The starting design was a 122-residue nanobody set against a TfoX C-terminal domain-containing protein from Enterococcus.

Target sequence: MDFEGVPGIGPVTVEKLRKVGITSLEELEEIGSMNAFLMVREMVDKGACLSFLYGLEGAVQKKRSKELSISTKEKLRRFVQSLNQEQ

Starting nanobody: QVQLQESGGGLVQAGGSLRLSCAASGNGFSKKSMGWYRQAPGKEREFVAGISPVGRTGYADSVKGRFTISRDNAKNTVYLQMNSLKPEDTAVYYCAVLVNYEWGPDAEVRYWGQGTQVTVSS

Backbone model:
């Protein structure tokens, strides 16, 4: 139910997710990695970076971040780049 | 699961205004991206407007400056204010819960509403 044993989701990440009301892997899966990242970056940690987002998507896909496909990483990278250009 | 109920559609003369509402049931509304899409007879469903959990918005070029998306997380409701309506805006308008942040033609939709008819007469 919580994040126990989820690769890429350590205690610091758990705390940041809890601060935006995300308390389980099931909830993270329903919300999506990009929405979760956006909330954490806007409300908790303006310094949240691409590697944090890779961790979230890895958790959603049940993979380590390095095992994410090239197309997935490219989509996430473009998303973060677009946020950086807007700010 | 999430259920979406649109309201506020109807018949209006060109130049007029309508406000669409979409009430969402279920958990986690405030943490999800929401969108409005529309489908005119004989055309493909197209993106109209989107709003993120943090209030970032996006619009199709055809509605920029005329339509405004907003949300009220306390009421689990998303709105579409439509001003300066044109006959070309005639369509069934659908509320949507998006899988992720993305909106537009490539966005994945997790849940669709049933739609509400908007008819703009000349």
């Amino acid at each position: 139910m919580d994040f126990e044993g989820v690769p890429g989701i350590g205690p610091v990440t758990v705390e940041k997710l809890r601060k935006v009301g995300i308390t389980s892997l099931e909830e993270l899966e329903e919300i999506g990695s990009m929405n979760a990242f956006l909330m954490v970056r806007e409300m908790v940690d303006k310094g949240a970076c691409l590697s944090f987002l890779y961790g979230l998507e890895g958790a959603v896909q049940k993979k380590r971040s390095k095992e994410l496909s090239i197309s997935t990483k490219e989509k996430l990278r473009r998303f973060v780049q677009s946020l950086n250009q807007e700010q | 699961q999430v259920q979406l109920q649109e309201s506020g559609g109807g018949l209006v003369q060109a130049g007029g205004s309508l406000r669409l509402s979409c009430a969402a049931s279920g958990n986690g509304f405030s943490k999800k991206s929401m969108g409005w899409y529309r489908q005119a007879p004989g055309k493909e469903r197209e993106f109209v407007a989107g709003i993120s959990p943090v209030g970032r918005t996006g619009y199709a070029d055809s509605v920029k400056g005329r339509f405004t998306i907003s949300r009220d997380n306390a009421k689990n409701t998303v709105y579409l204010q439509m001003n300066s309506l044109k006959p070309e805006d005639t369509a069934v308008y659908y509320c949507a819960v998006l899988v992720n942040y993305e909106w537009g033609p490539d966005a994945e939709v997790r849940y669709w509403g049933q739609g509400t008819q908007v008819t703009v007469s000349s």

Residues are numbered sequentially along each chain, not by an antibody scheme. Every structure and effect on binding here was predicted computationally, and none was measured.

All three CDRs lay against a mostly helical face of the target. CDR1 brought K31 and K32 up to the target's acidic E27 and E30. In CDR2, P53 and V54 rested on the helix bearing the target's N35, L38, M39 and E42, while R56 reached toward its E86. CDR3 placed N100, Y101 and E102 around the target's M34, then returned to E30 with R110 and Y111.

## Y111R in CDR3

The first edit put arginine in place of the binder's Y111, which hydrogen-bonded to the target's E30. For predicted binding, Y111R was neutral, and the starting design remained the running best. The arginine found no steady partner, and the binder's K32 stopped packing against E30. Evidently the tyrosine's hydrogen bond was dispensable, and another positive charge nearby did not guarantee a salt bridge.

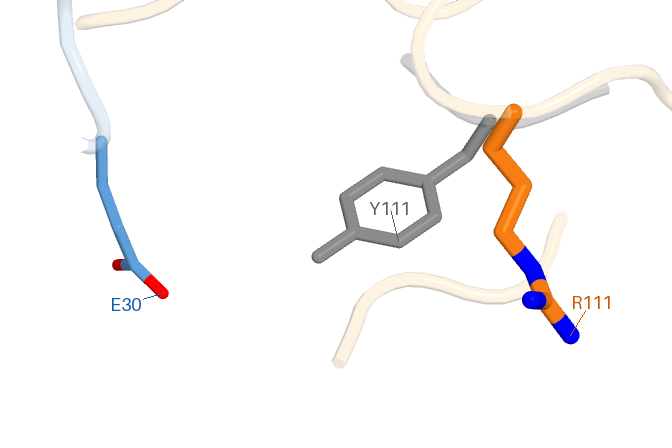
Y111R beside the target's E30, with the old side chain in gray, the new one in orange and target residues in blue. Dashes in these pictures mark polar contacts in a single prediction; the description keeps to bonds found in a majority of the models.

## K31I in CDR1

The binder's K31, here changed to isoleucine, lay along the target's G21, I31 and M39 and formed a salt bridge with its E27. Grafting K31I onto the running best greatly loosened its predicted grip, and the model could no longer place the nanobody with confidence. Lysine probably suited this spot because it offers both a greasy stem and a charged tip, whereas isoleucine is shorter, branched and uncharged.

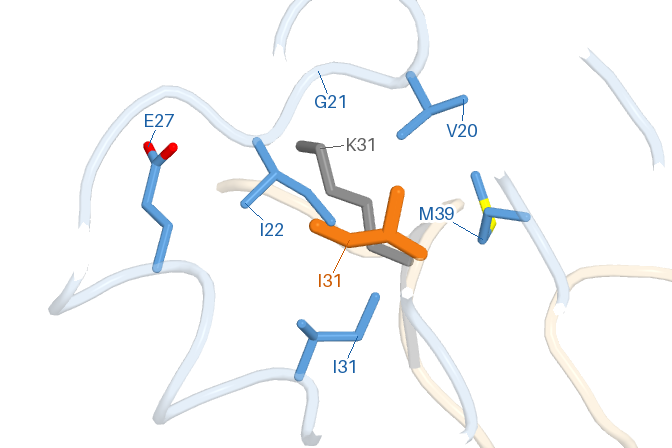
K31I among the target's V20, G21, I22, E27, I31 and M39.

## K32R in CDR1

Next door, the binder's K32 packed against the target's E30 and paired with its charge. The K32R variant showed better predicted binding and became the running best. Arginine made the same kinds of contact, while the binder's K31 gave up its packing on the target's G21. The broad guanidinium group may engage a carboxylate better than an amine does, though the contacts alone did not explain the gain.

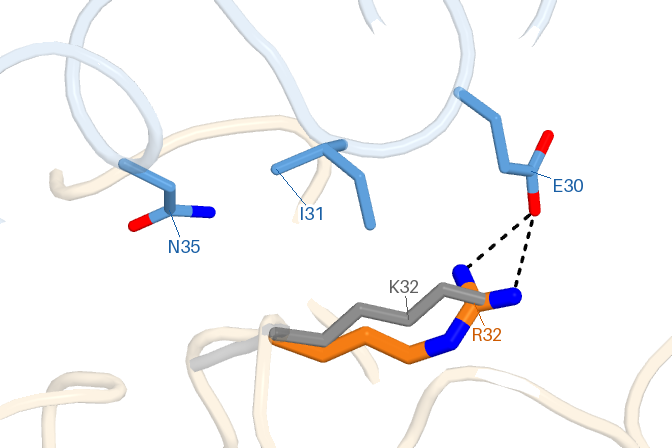
K32R with the target's E30, I31 and N35.

## N100T in CDR3

Threonine replaced the binder's N100, which packed on the target's G32 and M34 and hydrogen-bonded to the backbone of M34 and N35. Set against the running best, the variant was predicted to bind more weakly. Threonine kept only the M34 packing, and among other shifts the binder's E102 lost a salt bridge to the target's K75. The short, branched side chain probably could not present its oxygen to that backbone.

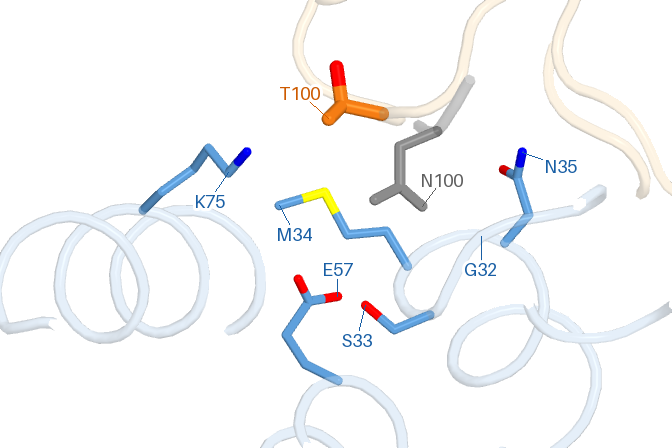
N100T near the target's G32, S33, M34, N35, E57 and K75.

## G28R in CDR1

The binder's G28 only grazed the target's I31, and this edit gave it a long, charged side chain. G28R was neutral for predicted binding and was not kept. The arginine did pack on the target's E27 and I31 and formed a salt bridge with E27. Perhaps an exposed ion pair at the rim barely repaid the cost of shedding water and ordering a flexible side chain.

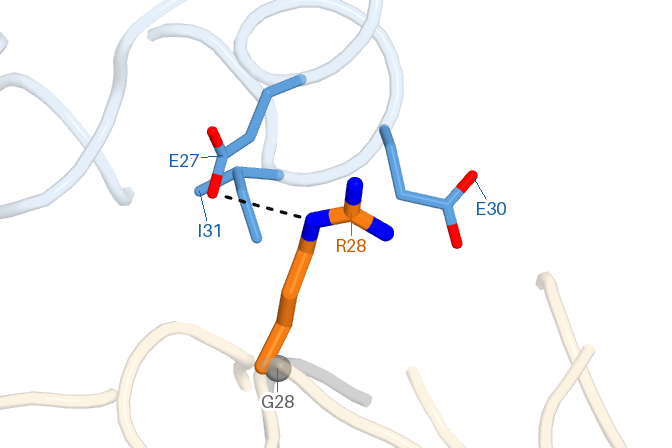
G28R with the target's E27, E30 and I31.

## V54W in CDR2

The binder's V54 sat against the target's L38, M39 and E42, and was enlarged to tryptophan. Adding V54W to the running best sharply weakened its modelled hold, leaving no reliable pose. With no new contacts to inspect, the likeliest reading is that the indole was too bulky for a place where valine already met the helix.

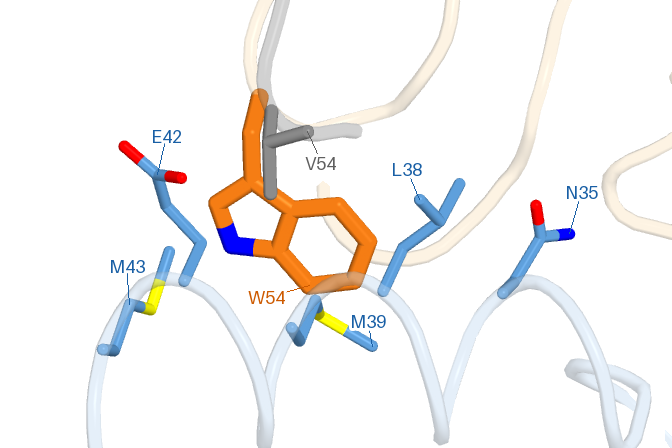
V54W laid onto the earlier design's pose, with the target's N35, L38, M39, E42 and M43.

## V54L in CDR2

Leucine was a smaller step up from the same valine on the target's L38, M39 and E42. The V54L variant showed poorer predicted binding. Leucine touched the same residues, but CDR1 shifted: despite some new packing, its K31 lost both the salt bridge to the target's E27 and a hydrogen bond to the G21 backbone. Taken with the tryptophan, this suggested a snug site where extra bulk disturbs the seating of the neighbouring loop.

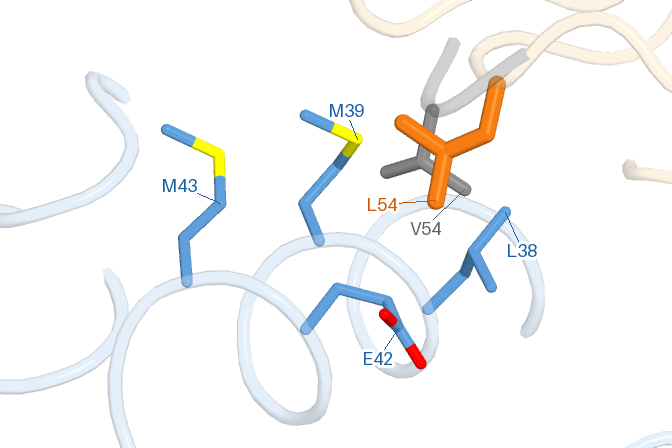
V54L against the target's L38, M39, E42 and M43.

## R110L in CDR3

Leucine replaced the binder's R110, which packed on the target's E30, formed a salt bridge with it and hydrogen-bonded to the backbone of E29 and E30. The variant and the running best were predicted to bind about equally, so arginine stayed. Leucine kept only the packing, and the binder's Y111 also lost its bond to E30. Meanwhile the binder's V99 settled onto E30 and its N100 made a backbone-to-backbone hydrogen bond with the target's I31, which may have compensated.

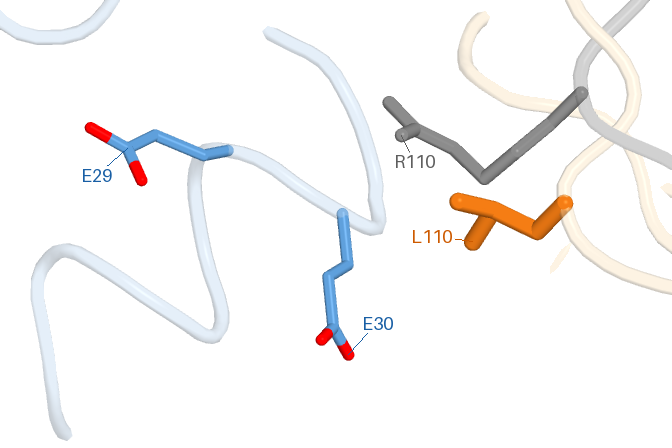
R110L beside the target's E29 and E30.

## N100D in CDR3

This edit turned the binder's N100, with its hydrogen bonds to the backbone of the target's M34 and N35, into the similarly shaped aspartate. For predicted binding, N100D was beneficial, and it joined K32R in the running best. Aspartate kept the packing on the target's G32 and M34 and extended the backbone bonding to S33. These residues sit at the start of a helix, where free NH groups welcome a carboxylate. That capping probably outweighed the like charge of the target's nearby E57, and it would also explain why threonine, which missed the backbone, fared badly.

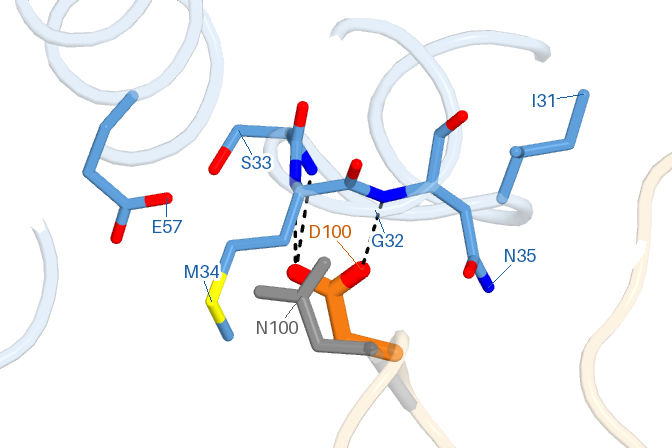
N100D with the target's I31, G32, S33, M34, N35 and E57.

## G55D in CDR2

The binder's G55 had no steady contact with the target and was changed to aspartate. Grafting G55D onto the running best left its predicted grip essentially unchanged, and the edit was set aside. The aspartate found no partner either, presumably because it faced solvent.

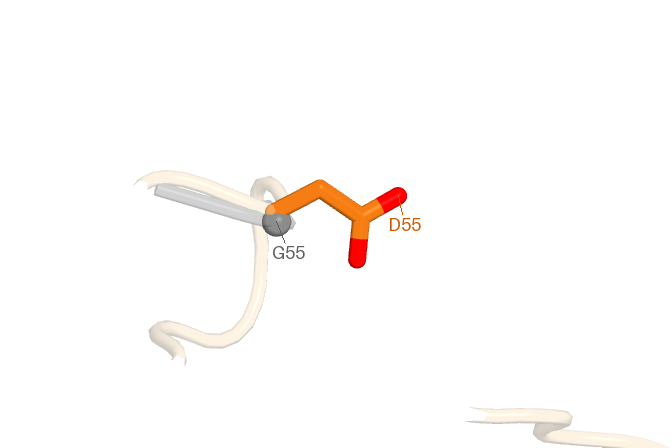
G55D, with no target residue close enough to be drawn.

## S52K in CDR2

Lysine was introduced at the binder's S52, which just brushed the target's L38. The S52K variant showed far poorer predicted binding, and no trustworthy pose emerged. A light contact need not mean spare room: a long, charged side chain may have crowded hydrophobic L38 or distorted the loop carrying the binder's P53 and V54.

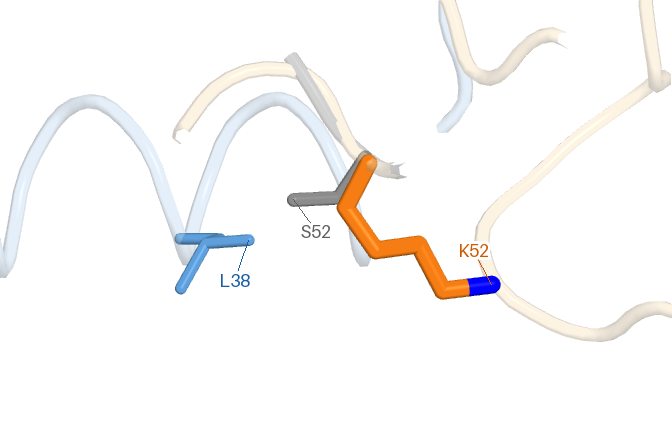
S52K beside the target's L38.

## S33V in CDR1

The binder's S33 hydrogen-bonded to the target's N35, and valine removed its hydroxyl. Compared with the running best, the variant was expected to bind about the same, and serine was retained. Valine packed on N35 instead, the binder's K31 backbone picked up a hydrogen bond to that residue, and some packing shifted elsewhere. A small neutral side chain seemed to be enough here.

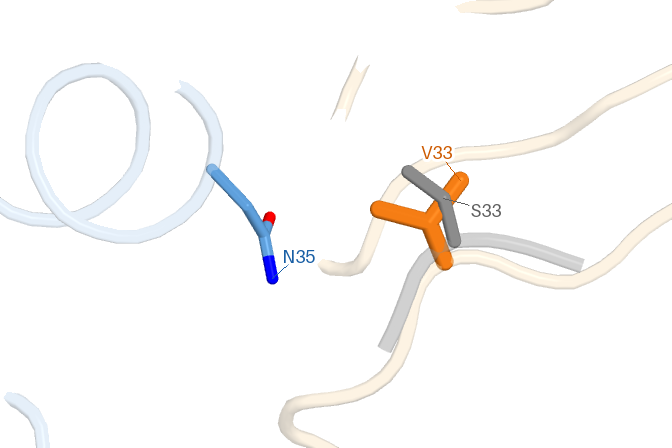
S33V beside the target's N35.

## V99N in CDR3

The binder's V99, at the fringe of the target's E30, I31 and G32, became asparagine. V99N was detrimental to predicted binding. Asparagine touched those residues just as lightly, while the binder's R110 lost its salt bridge to E30. Since R110 had been replaceable earlier, that loss was an incomplete explanation, and valine may also have helped hold CDR3 in shape.

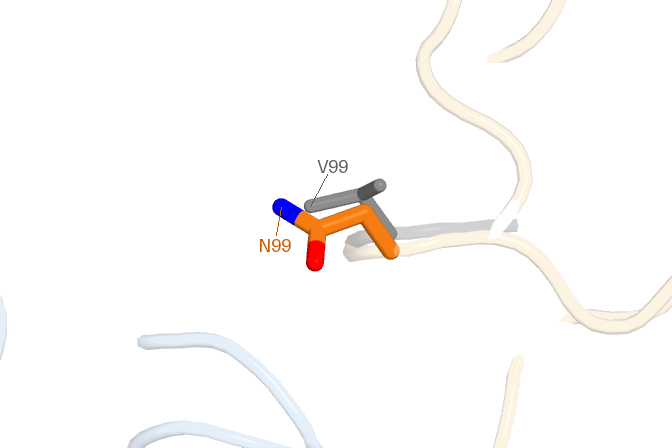
V99N, with no target residue close enough to be drawn.

## E102Y in CDR3

Tyrosine replaced the binder's E102, which packed on the target's M34 and K75 and formed a salt bridge with K75. Putting E102Y into the running best loosened its predicted grip. The ring kept the packing and reached the target's F79, and the binder's R56 gained a salt bridge to the target's E42, but the charge pair with K75 was gone. That pair was apparently worth more than the added aromatic surface.

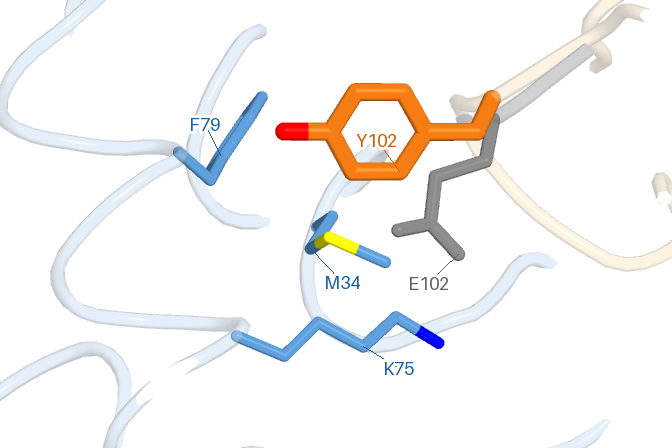
E102Y with the target's M34, K75 and F79.

## S33D in CDR1

The binder's S33, hydrogen-bonded to the target's N35, was this time changed to aspartate. The S33D variant showed much poorer computed binding and could not be docked with confidence. Because valine had been tolerated, losing the hydroxyl was unlikely to be the cause. More plausibly, a carboxylate was costly to bury against N35, with no positive partner to offset it.

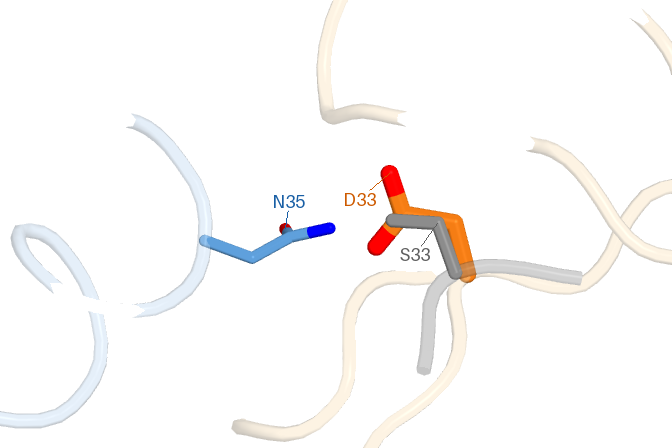
S33D beside the target's N35.

## R56S in CDR2

The binder's R56 packed on the target's L38 and L83 and formed a salt bridge with E86, and the edit cut it back to serine. Variant and running best came out about level in predicted binding, so the edit was not adopted. Serine made no steady contact at all, which suggested that the arginine had contributed little on balance.

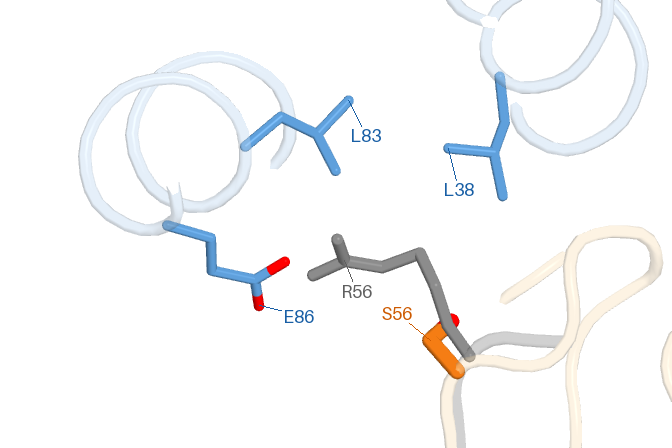
R56S with the target's L38, L83 and E86.

## R56Y in CDR2

Tyrosine offered a ring in place of the same arginine, which spanned the target's L38, L83 and E86. For predicted binding, R56Y was neutral, and arginine again remained. The tyrosine packed on both leucines without the salt bridge. With charged, small and aromatic residues performing alike, this looked like a permissive edge of the interface.

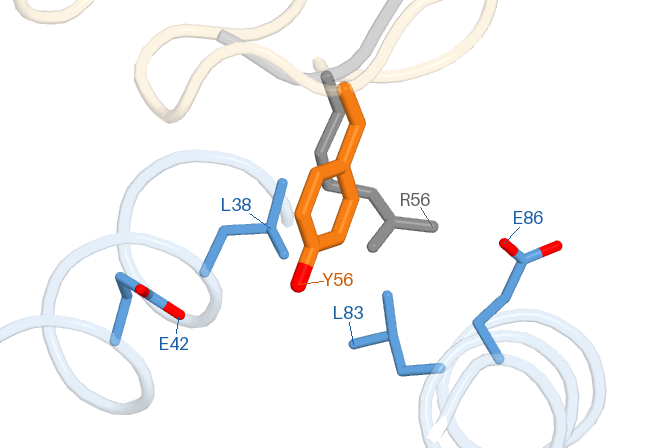
R56Y with the target's L38, E42, L83 and E86.

## W103F in CDR3

The binder's W103, which made no steady contact with the target, was reduced to phenylalanine. Grafting W103F onto the running best improved its predicted grip, and the edit was kept. Phenylalanine had no steady target contact either, so the interface did not explain the gain. The smaller ring may have let CDR3 settle more favorably, but that is conjecture.

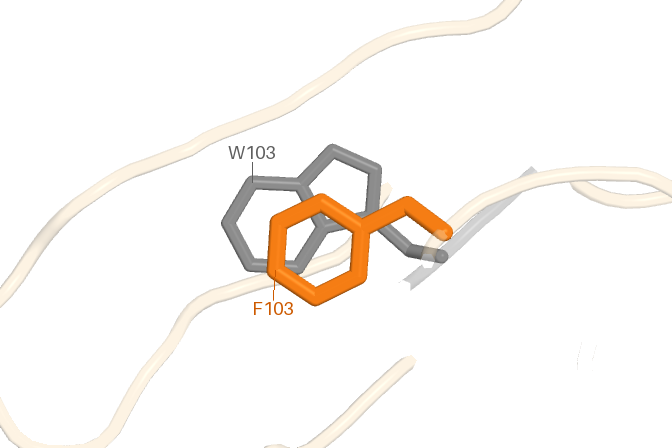
W103F, with no target residue close enough to be drawn.

## What the target wants

The best design overall carried K32R, N100D and W103F. It had a confidently modelled interface and was predicted to bind far better than the start.

Final nanobody: QVQLQESGGGLVQAGGSLRLSCAASGNGFSKRSMGWYRQAPGKEREFVAGISPVGRTGYADSVKGRFTISRDNAKNTVYLQMNSLKPEDTAVYYCAVLVDYEFGPDAEVRYWGQGTQVTVSS

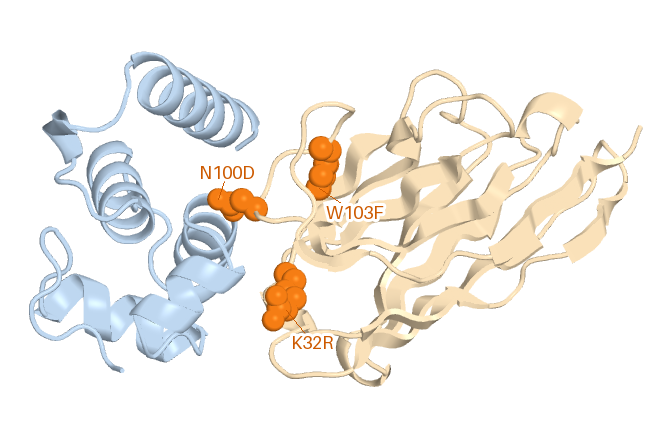
The whole final complex, with the target in pale blue, the binder in pale orange and the side chains that differ from the start as orange spheres.

The predictions favor a binder that matches charges at particular places: lysine at 31 reaching the target's E27, arginine at 32 on its E30, and glutamate at 102 against its K75. At binder position 100 they favor aspartate, capping the backbone of the target's S33 to N35. Compact valine at 54 suits the helix surface at L38 and M39. The binder's P53 and Y101 also packed against this hydrophobic face, though neither was varied. Within CDR3, valine was preferred to asparagine at 99, and phenylalanine to tryptophan at 103.

Binder positions 28, 55, 56, 110 and 111 tolerated the changes tried, and making or losing a salt bridge there counted for little. The predictions argue against extra bulk at 54, a long charged residue at 52, and trading the charges at 31 or 102 for hydrophobic surface. At 33 they favor something small and neutral, such as serine or valine, over an acid.